# Reviewing a minibinder against endoribonuclease L-PSP

The target was endoribonuclease L-PSP from Massilia sp. 9I, possibly a single domain of it.

Target sequence: MNPRSLAPACLCLLLASSLVRAEALPAVDKQTWHFNEKIEKQFGYASAVRVGDTLYVSGIPASGDMASALERVYKGLSAVLAAHGLDYRHVVKETLFATNIDAVVANLEVRKRFYQGETPAASWVQVDRLVMPQAVLEVEVIAVFPKAATPAAVR

Starting design, a 66-residue minibinder: MSEESLFKLLVIFVLYANYLIDNLDGDGSAKPEIDEELASFDDEELEDFYEMVKESDEKFEEILRR

The target's site combined a largely hydrophobic stretch (Trp33, Phe35, Asn36, Ile39, Phe43), the segment Pro61 to Ser63, a helix bearing Arg72, Lys75 and Ala83, and a loop around Met132. The binder initially met it with its first and third helices.

All structures and effects on binding described here were predicted computationally, not measured in a laboratory. Each round made substitutions in the reference, the best binder up to that point, and was compared with it.

## Round 1: F13L and K59E

The binder's Phe13, in helix 1, lay against target Phe35, Asn36 and Ile39, while its Lys59, in helix 3, rested on target Trp33 and Phe35. The variant scored far below the reference. The model could not place it reliably. Losing an aromatic ring and reversing a charge beside the same hydrophobic patch could each have contributed.

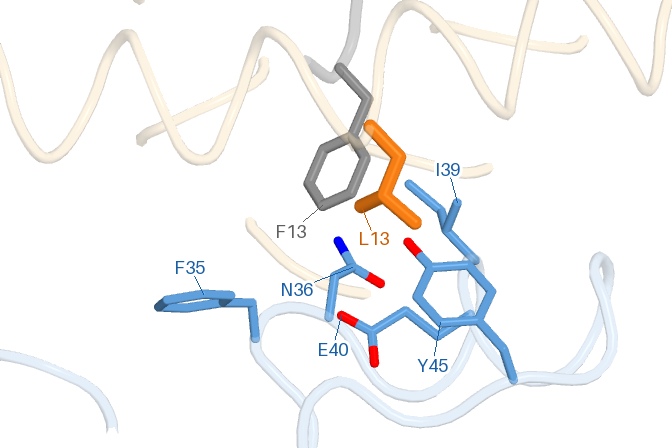
F13L near target Phe35, Asn36 and Ile39, with the old side chain gray, the new one orange and target residues blue. Dashes in these pictures mark polar contacts in a single prediction; some don't hold up in repeat predictions, and the text doesn't count them.

## Round 2: G28H

Gly28 sat in a binder loop, with no lasting target contact. The substitution ranked higher and became the reference. Histidine made no lasting contact either. Elsewhere, binder Glu37 gained a hydrogen bond to target Gln134 and binder Ile63 reached target Ala79, although binder Leu24 left target Lys75 and binder Asp25 neared the like-charged target Glu71. The contacts offered no clear explanation; replacing a flexible glycine may have steadied the loop.

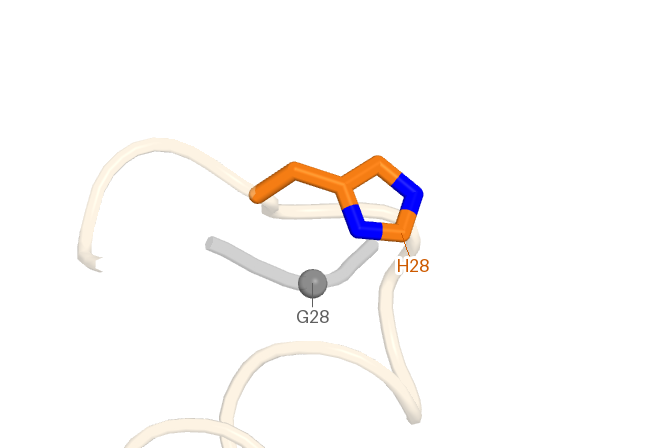
G28H, with no target residue near enough to draw.

## Round 3: E33D and E55G

The binder's Glu33, in helix 2, hydrogen-bonded to target Ser63. Its Glu55, in helix 3, touched target Asn36 and bonded to the backbone of target Glu37 and Lys38. By the model, this variant was far less likely to bind. Neither replacement kept those contacts. Both probably lacked the reach, and glycine may also have loosened its helix.

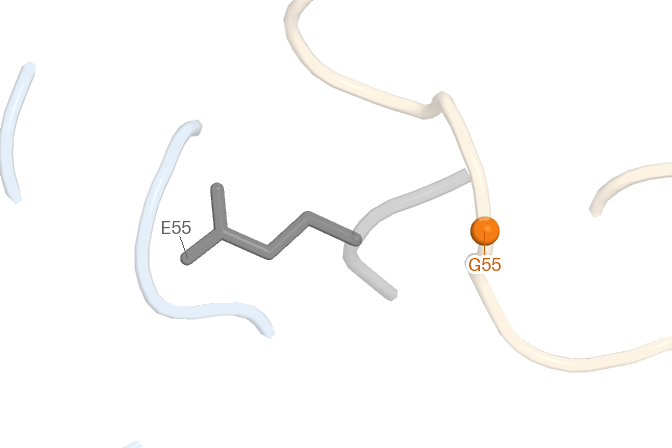
E55G, with the old binder overlaid on the new pose and no target residue near enough to draw.

## Round 4: N18D and I63L

The binder's Asn18, in helix 1, hydrogen-bonded to the backbone of target Pro61 and Ser63 and touched target Ala62 and Arg72. Its Ile63, in helix 3, met target Trp33, Phe35 and Ala79. The pair ranked much lower. Binder Asp18 gained a salt bridge to target Arg72 but lost the backbone bonds, while binder Leu63 traded target Ala79 for Ala83. Aspartate lacks asparagine's hydrogen-bond donor, a plausible cause, though it was not tested alone.

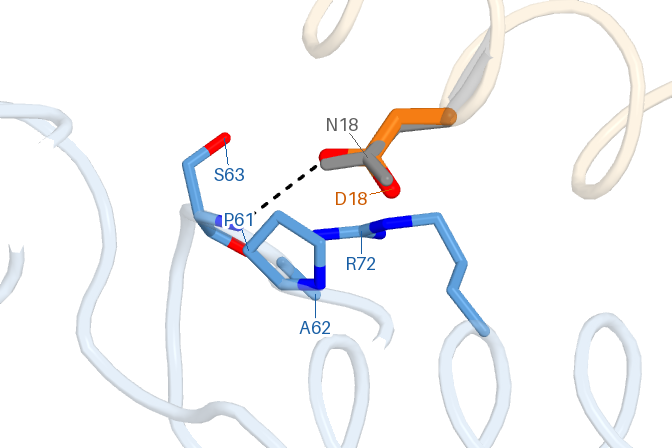
N18D beside target Pro61, Ala62, Ser63 and Arg72.

## Round 5: L10E and I21T

In binder helix 1, Leu10 leaned on target Phe43, and Ile21 on target Arg72, Lys75 and Gly76. The result was expected to be a much weaker binder. Binder Glu10 still met target Phe43, but binder Thr21 kept only target Lys75. A charge against an aromatic ring and a more polar residue at position 21 probably both made for poorer hydrophobic contact.

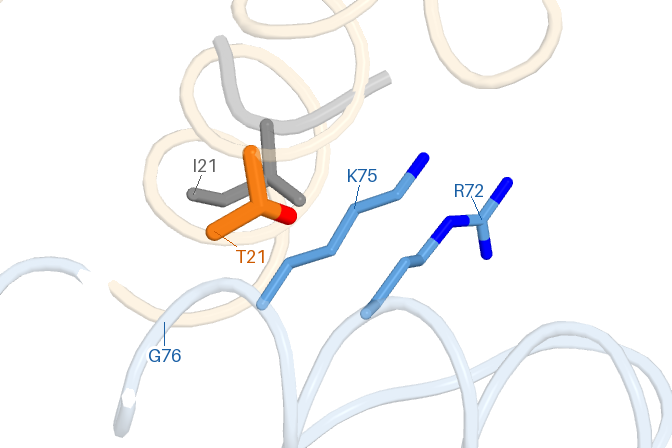
I21T beside target Arg72, Lys75 and Gly76.

## Round 6: I21V and A30L

The binder's Ile21 contacted target Arg72, Lys75 and Gly76, while its Ala30, in helix 2, only grazed target Arg72. This variant scored above the reference and replaced it. Binder Val21 retained target Arg72 and Lys75, and binder Leu30 settled against target Arg72. Arginine and lysine have long hydrocarbon stems, which may have suited these nonpolar partners. Neither substitution could be credited separately.

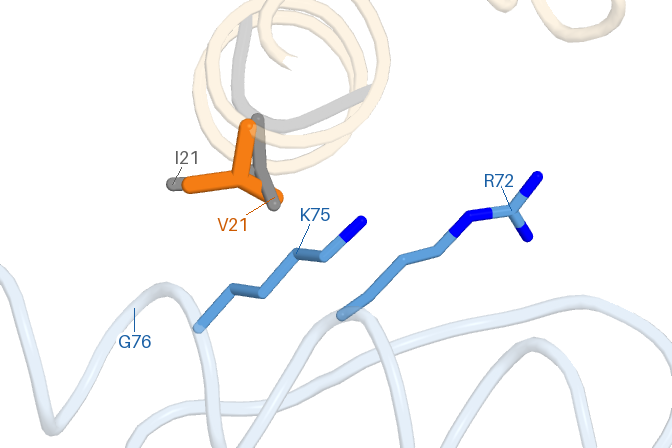
I21V beside target Arg72, Lys75 and Gly76.

## Round 7: E51D

The binder's Glu51, in helix 3, lay along target Lys38 and formed a salt bridge with it. Predicted binding was about the same, so the reference stayed. The shorter aspartate kept the bridge but gave up the packing, which apparently mattered little.

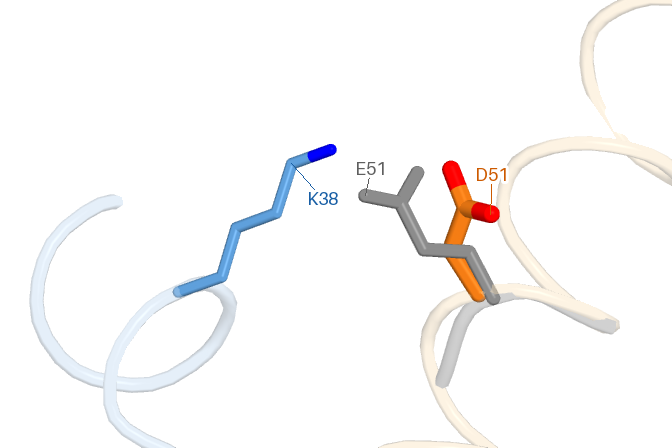
E51D beside target Lys38.

## Round 8: D22Y and R66F

The binder's Asp22, in helix 1, formed a salt bridge with target Arg72, and its terminal Arg66 touched target Ala83 and hydrogen-bonded to that residue's backbone. The variant ranked far lower. No dependable complex emerged. The aromatic replacements could not supply the same charges, which may have cost an anchor at either position.

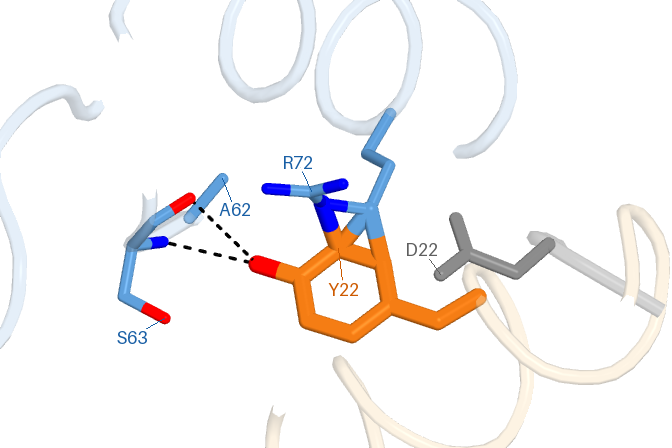
D22Y near target Ala62, Ser63 and Arg72.

## Round 9: L30K and E37K

In binder helix 2, Leu30 rested on target Arg72 and Glu37 hydrogen-bonded to target Gln134. These substitutions were expected to hurt greatly. Neither lysine held a target contact, the binder shifted, and its salt bridges to target Lys38 and Lys75 disappeared. Repulsion between binder Lys30 and target Arg72 was one plausible cause.

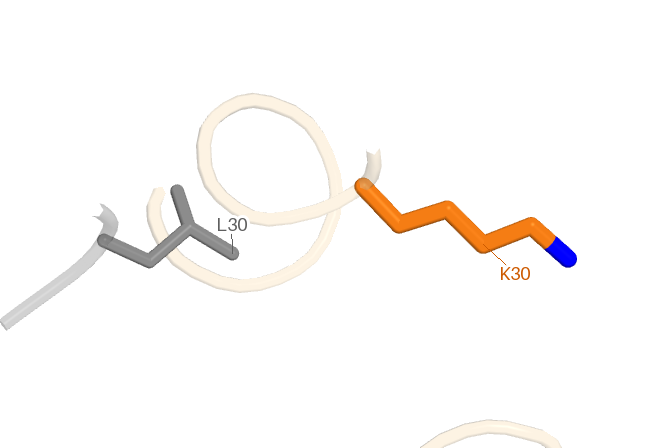
L30K, with the old binder overlaid on the new pose and no target residue near enough to draw.

## Round 10: S56W

The binder's Ser56, in helix 3, touched target Phe35 and hydrogen-bonded to target Asn36. This single substitution scored far below the reference. Tryptophan touched both residues but lost the hydrogen bond, and binder Phe13 parted from target Phe35. The large ring probably crowded a spot suited to a small polar side chain.

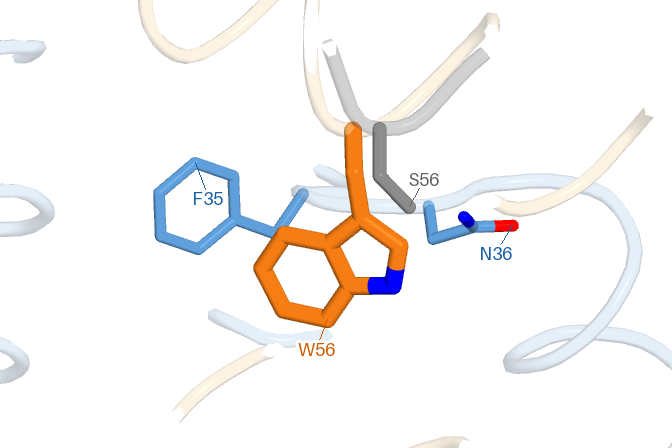
S56W beside target Phe35 and Asn36.

## Round 11: E55A and F60I

In binder helix 3, Glu55 touched target Asn36 and bonded to the backbone of target Glu37, while Phe60 met target Phe35. The variant was less likely to bind, by the model. Binder Ile60 still reached target Phe35, but binder Ala55 merely brushed target Asn36. The missing backbone bond may have mattered, as in round 3, though both rounds included a second substitution.

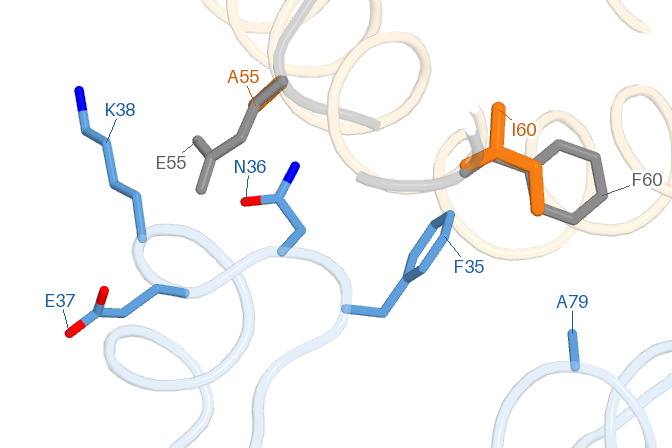
E55A and F60I near target Phe35, Asn36, Glu37 and Lys38.

## Round 12: M1F and N18P

The binder's Met1 had only a glancing contact with target Gln42, whereas its Asn18 bonded to the backbone of target Pro61 and Ser63. The pair ranked far below the reference. Neither new residue engaged the target, the pose moved, and binder Val21 left target Arg72 and Lys75. Proline was the likelier cause, since it cannot donate hydrogen bonds and tends to kink helices.

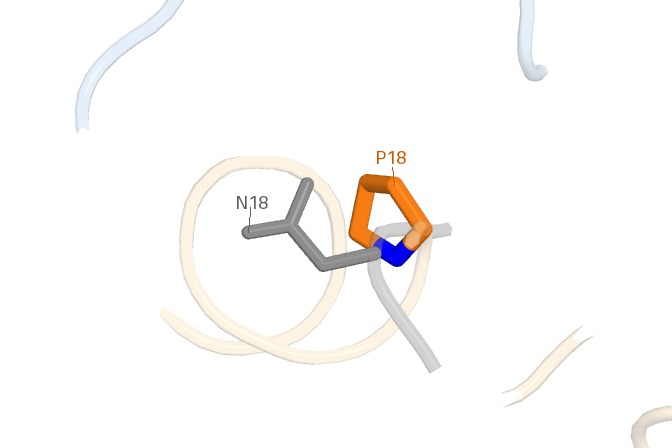
N18P, with the old binder overlaid on the new pose and no target residue near enough to draw.

## Round 13: V21P and S56N

The binder's Val21 sat against target Arg72 and Lys75, and its Ser56 against target Phe35 and Asn36. A far weaker binder was predicted. Its position on the target was left uncertain. Proline may have distorted helix 1, and asparagine, although polar, may have been too large for serine's place.

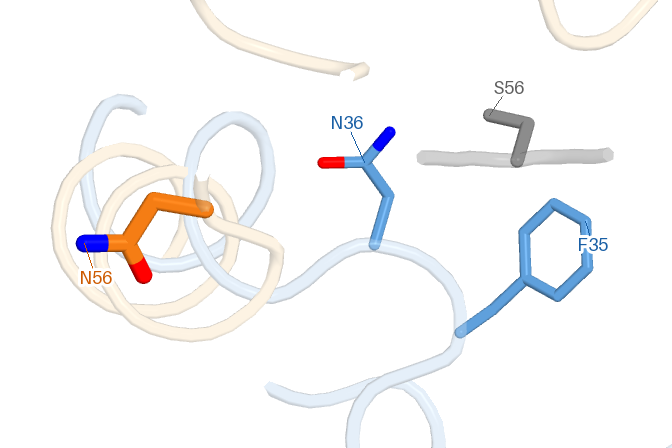
S56N near target Phe35 and Asn36, with the variant overlaid on the earlier design's pose.

## Round 14: E51R and M52F

The binder's Glu51 paired with target Lys38. Its neighbour Met52 touched target Ile39 and hydrogen-bonded through its backbone to target Asn36. The variant scored much lower. Binder Arg51 lost the salt bridge, while binder Phe52 kept methionine's contacts and added target Lys38. Like charges at position 51, or a rigid ring at 52, could have been responsible.

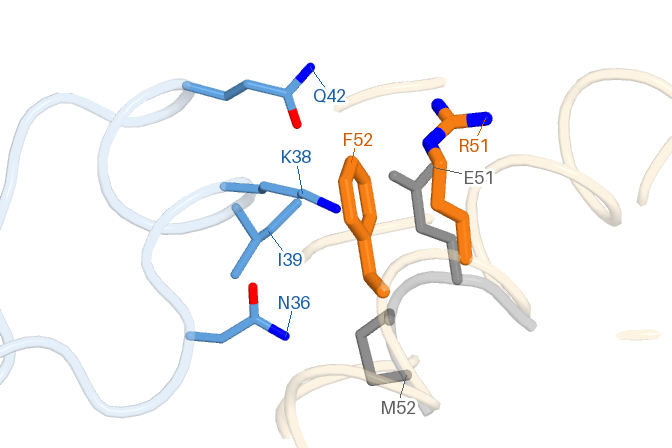
M52F and E51R near target Asn36, Lys38 and Ile39.

## Round 15: F13T and K59V

The binder's Phe13 spanned target Phe35, Asn36 and Ile39, and its Lys59 touched target Phe35. By the model, binding became far less likely. Binder Thr13 reached only target Ile39, whereas binder Val59 kept target Phe35 and added Trp33. This pointed toward the lost ring, consistent with round 1, although position 59 changed both times.

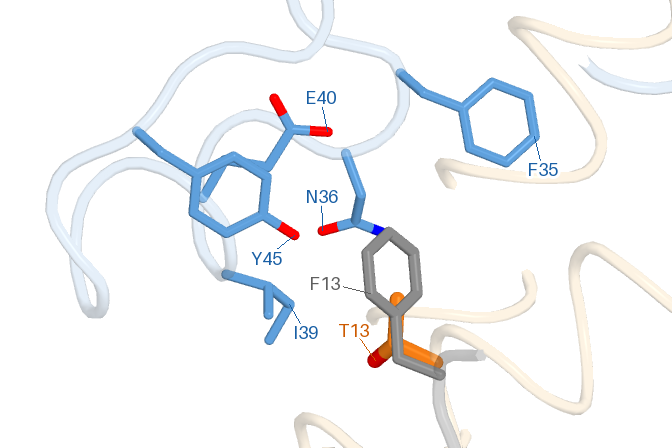
F13T near target Phe35, Asn36 and Ile39.

## Round 16: F7H and E51G

The binder's Phe7, in helix 1, lay on target Pro133, and its Glu51 bridged to target Lys38. The variant ranked about level with the reference and was not kept. Histidine preserved the proline contact, while glycine made none. The salt bridge therefore looked dispensable, suggesting that its loss alone did not explain round 14.

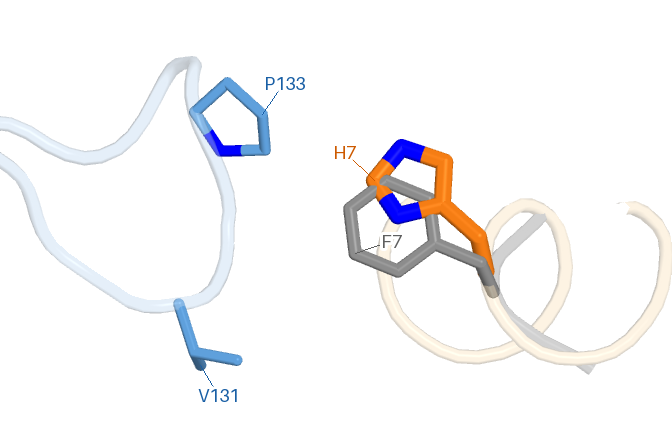
F7H beside target Val131 and Pro133.

## Round 17: L30P and E33D

In binder helix 2, Leu30 contacted target Arg72, while Glu33 now only skimmed target Ser63 and Gln134. The substitutions were expected to hurt badly. Neither replacement held a contact, and binder Glu37 lost its bond to target Gln134. Proline may have disturbed the helix, but E33D also appeared in round 3 and could have contributed.

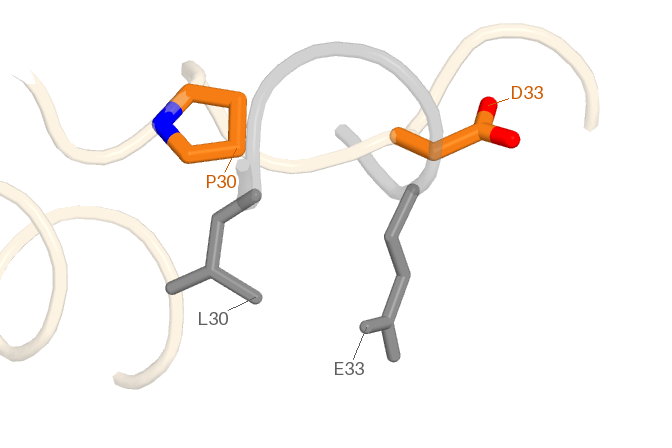
L30P and E33D, with the old binder overlaid on the new pose and no target residue near enough to draw.

## Round 18: L10A and M52K

The binder's Leu10 met target Phe43, and its Met52 met target Ile39 and Asn36. This variant ranked far lower. The model found no convincing placement for it. Alanine probably left a gap, and lysine would have brought a charge against a hydrophobic surface.

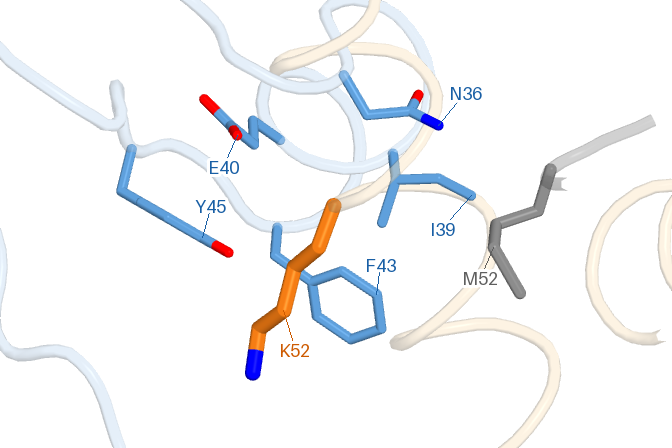
M52K near target Asn36, Ile39 and Phe43, with the variant overlaid on the earlier design's pose.

## Round 19: E37V

The binder's Glu37 hydrogen-bonded to target Gln134. Predicted binding was essentially unchanged, and the reference stood. Valine made no lasting target contact, so this bond seemed optional and was unlikely to explain the gain in round 2.

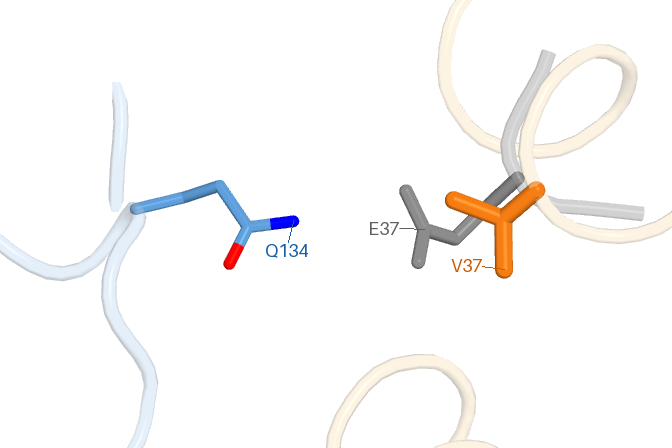
E37V near target Gln134.

## The final design

The best design came from round 6 and carried I21V, G28H and A30L. It ranked far above the start, with a confidently predicted interface.

Final sequence: MSEESLFKLLVIFVLYANYLVDNLDGDHSLKPEIDEELASFDDEELEDFYEMVKESDEKFEEILRR

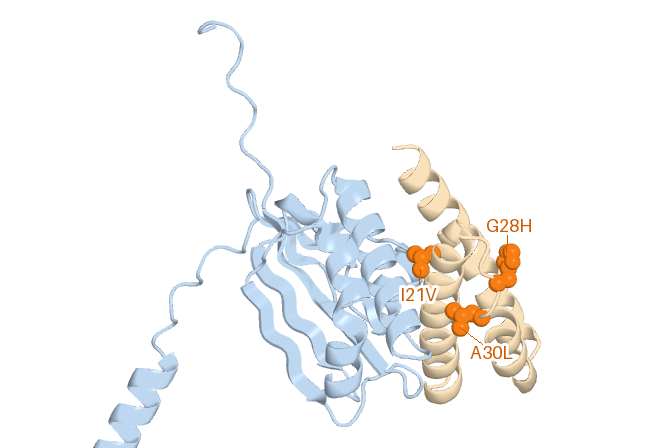
The final complex, with the target pale blue, the binder pale orange and side chains differing from the start as orange spheres.

## What this target wants

The predictions favored hydrophobic cover for target Phe35, Ile39 and Phe43, supplied by binder Leu10, Phe13 and Met52. They also favored precise polar partners: binder Asn18 for the backbone of target Pro61 and Ser63, a small Ser56 for target Asn36, and Glu55 reaching the backbone of target Glu37. Around target Arg72 and Lys75, the preferred binder combined nonpolar Val21 and Leu30 with acidic Asp22 and Asp25, and had histidine in place of glycine at loop position 28.

Binder positions 7, 37 and 51 appeared more forgiving, although variants with a positive charge at 37 or 51 ranked far lower. Because most substitutions came in pairs, only the preferences at 28 and 56 were shown by single changes. With that caution, the predictions favored avoiding bulk at binder position 56, smaller side chains at 13 and 55, charges at 10 and 52, a positive charge facing target Arg72, and proline in the contacting helices.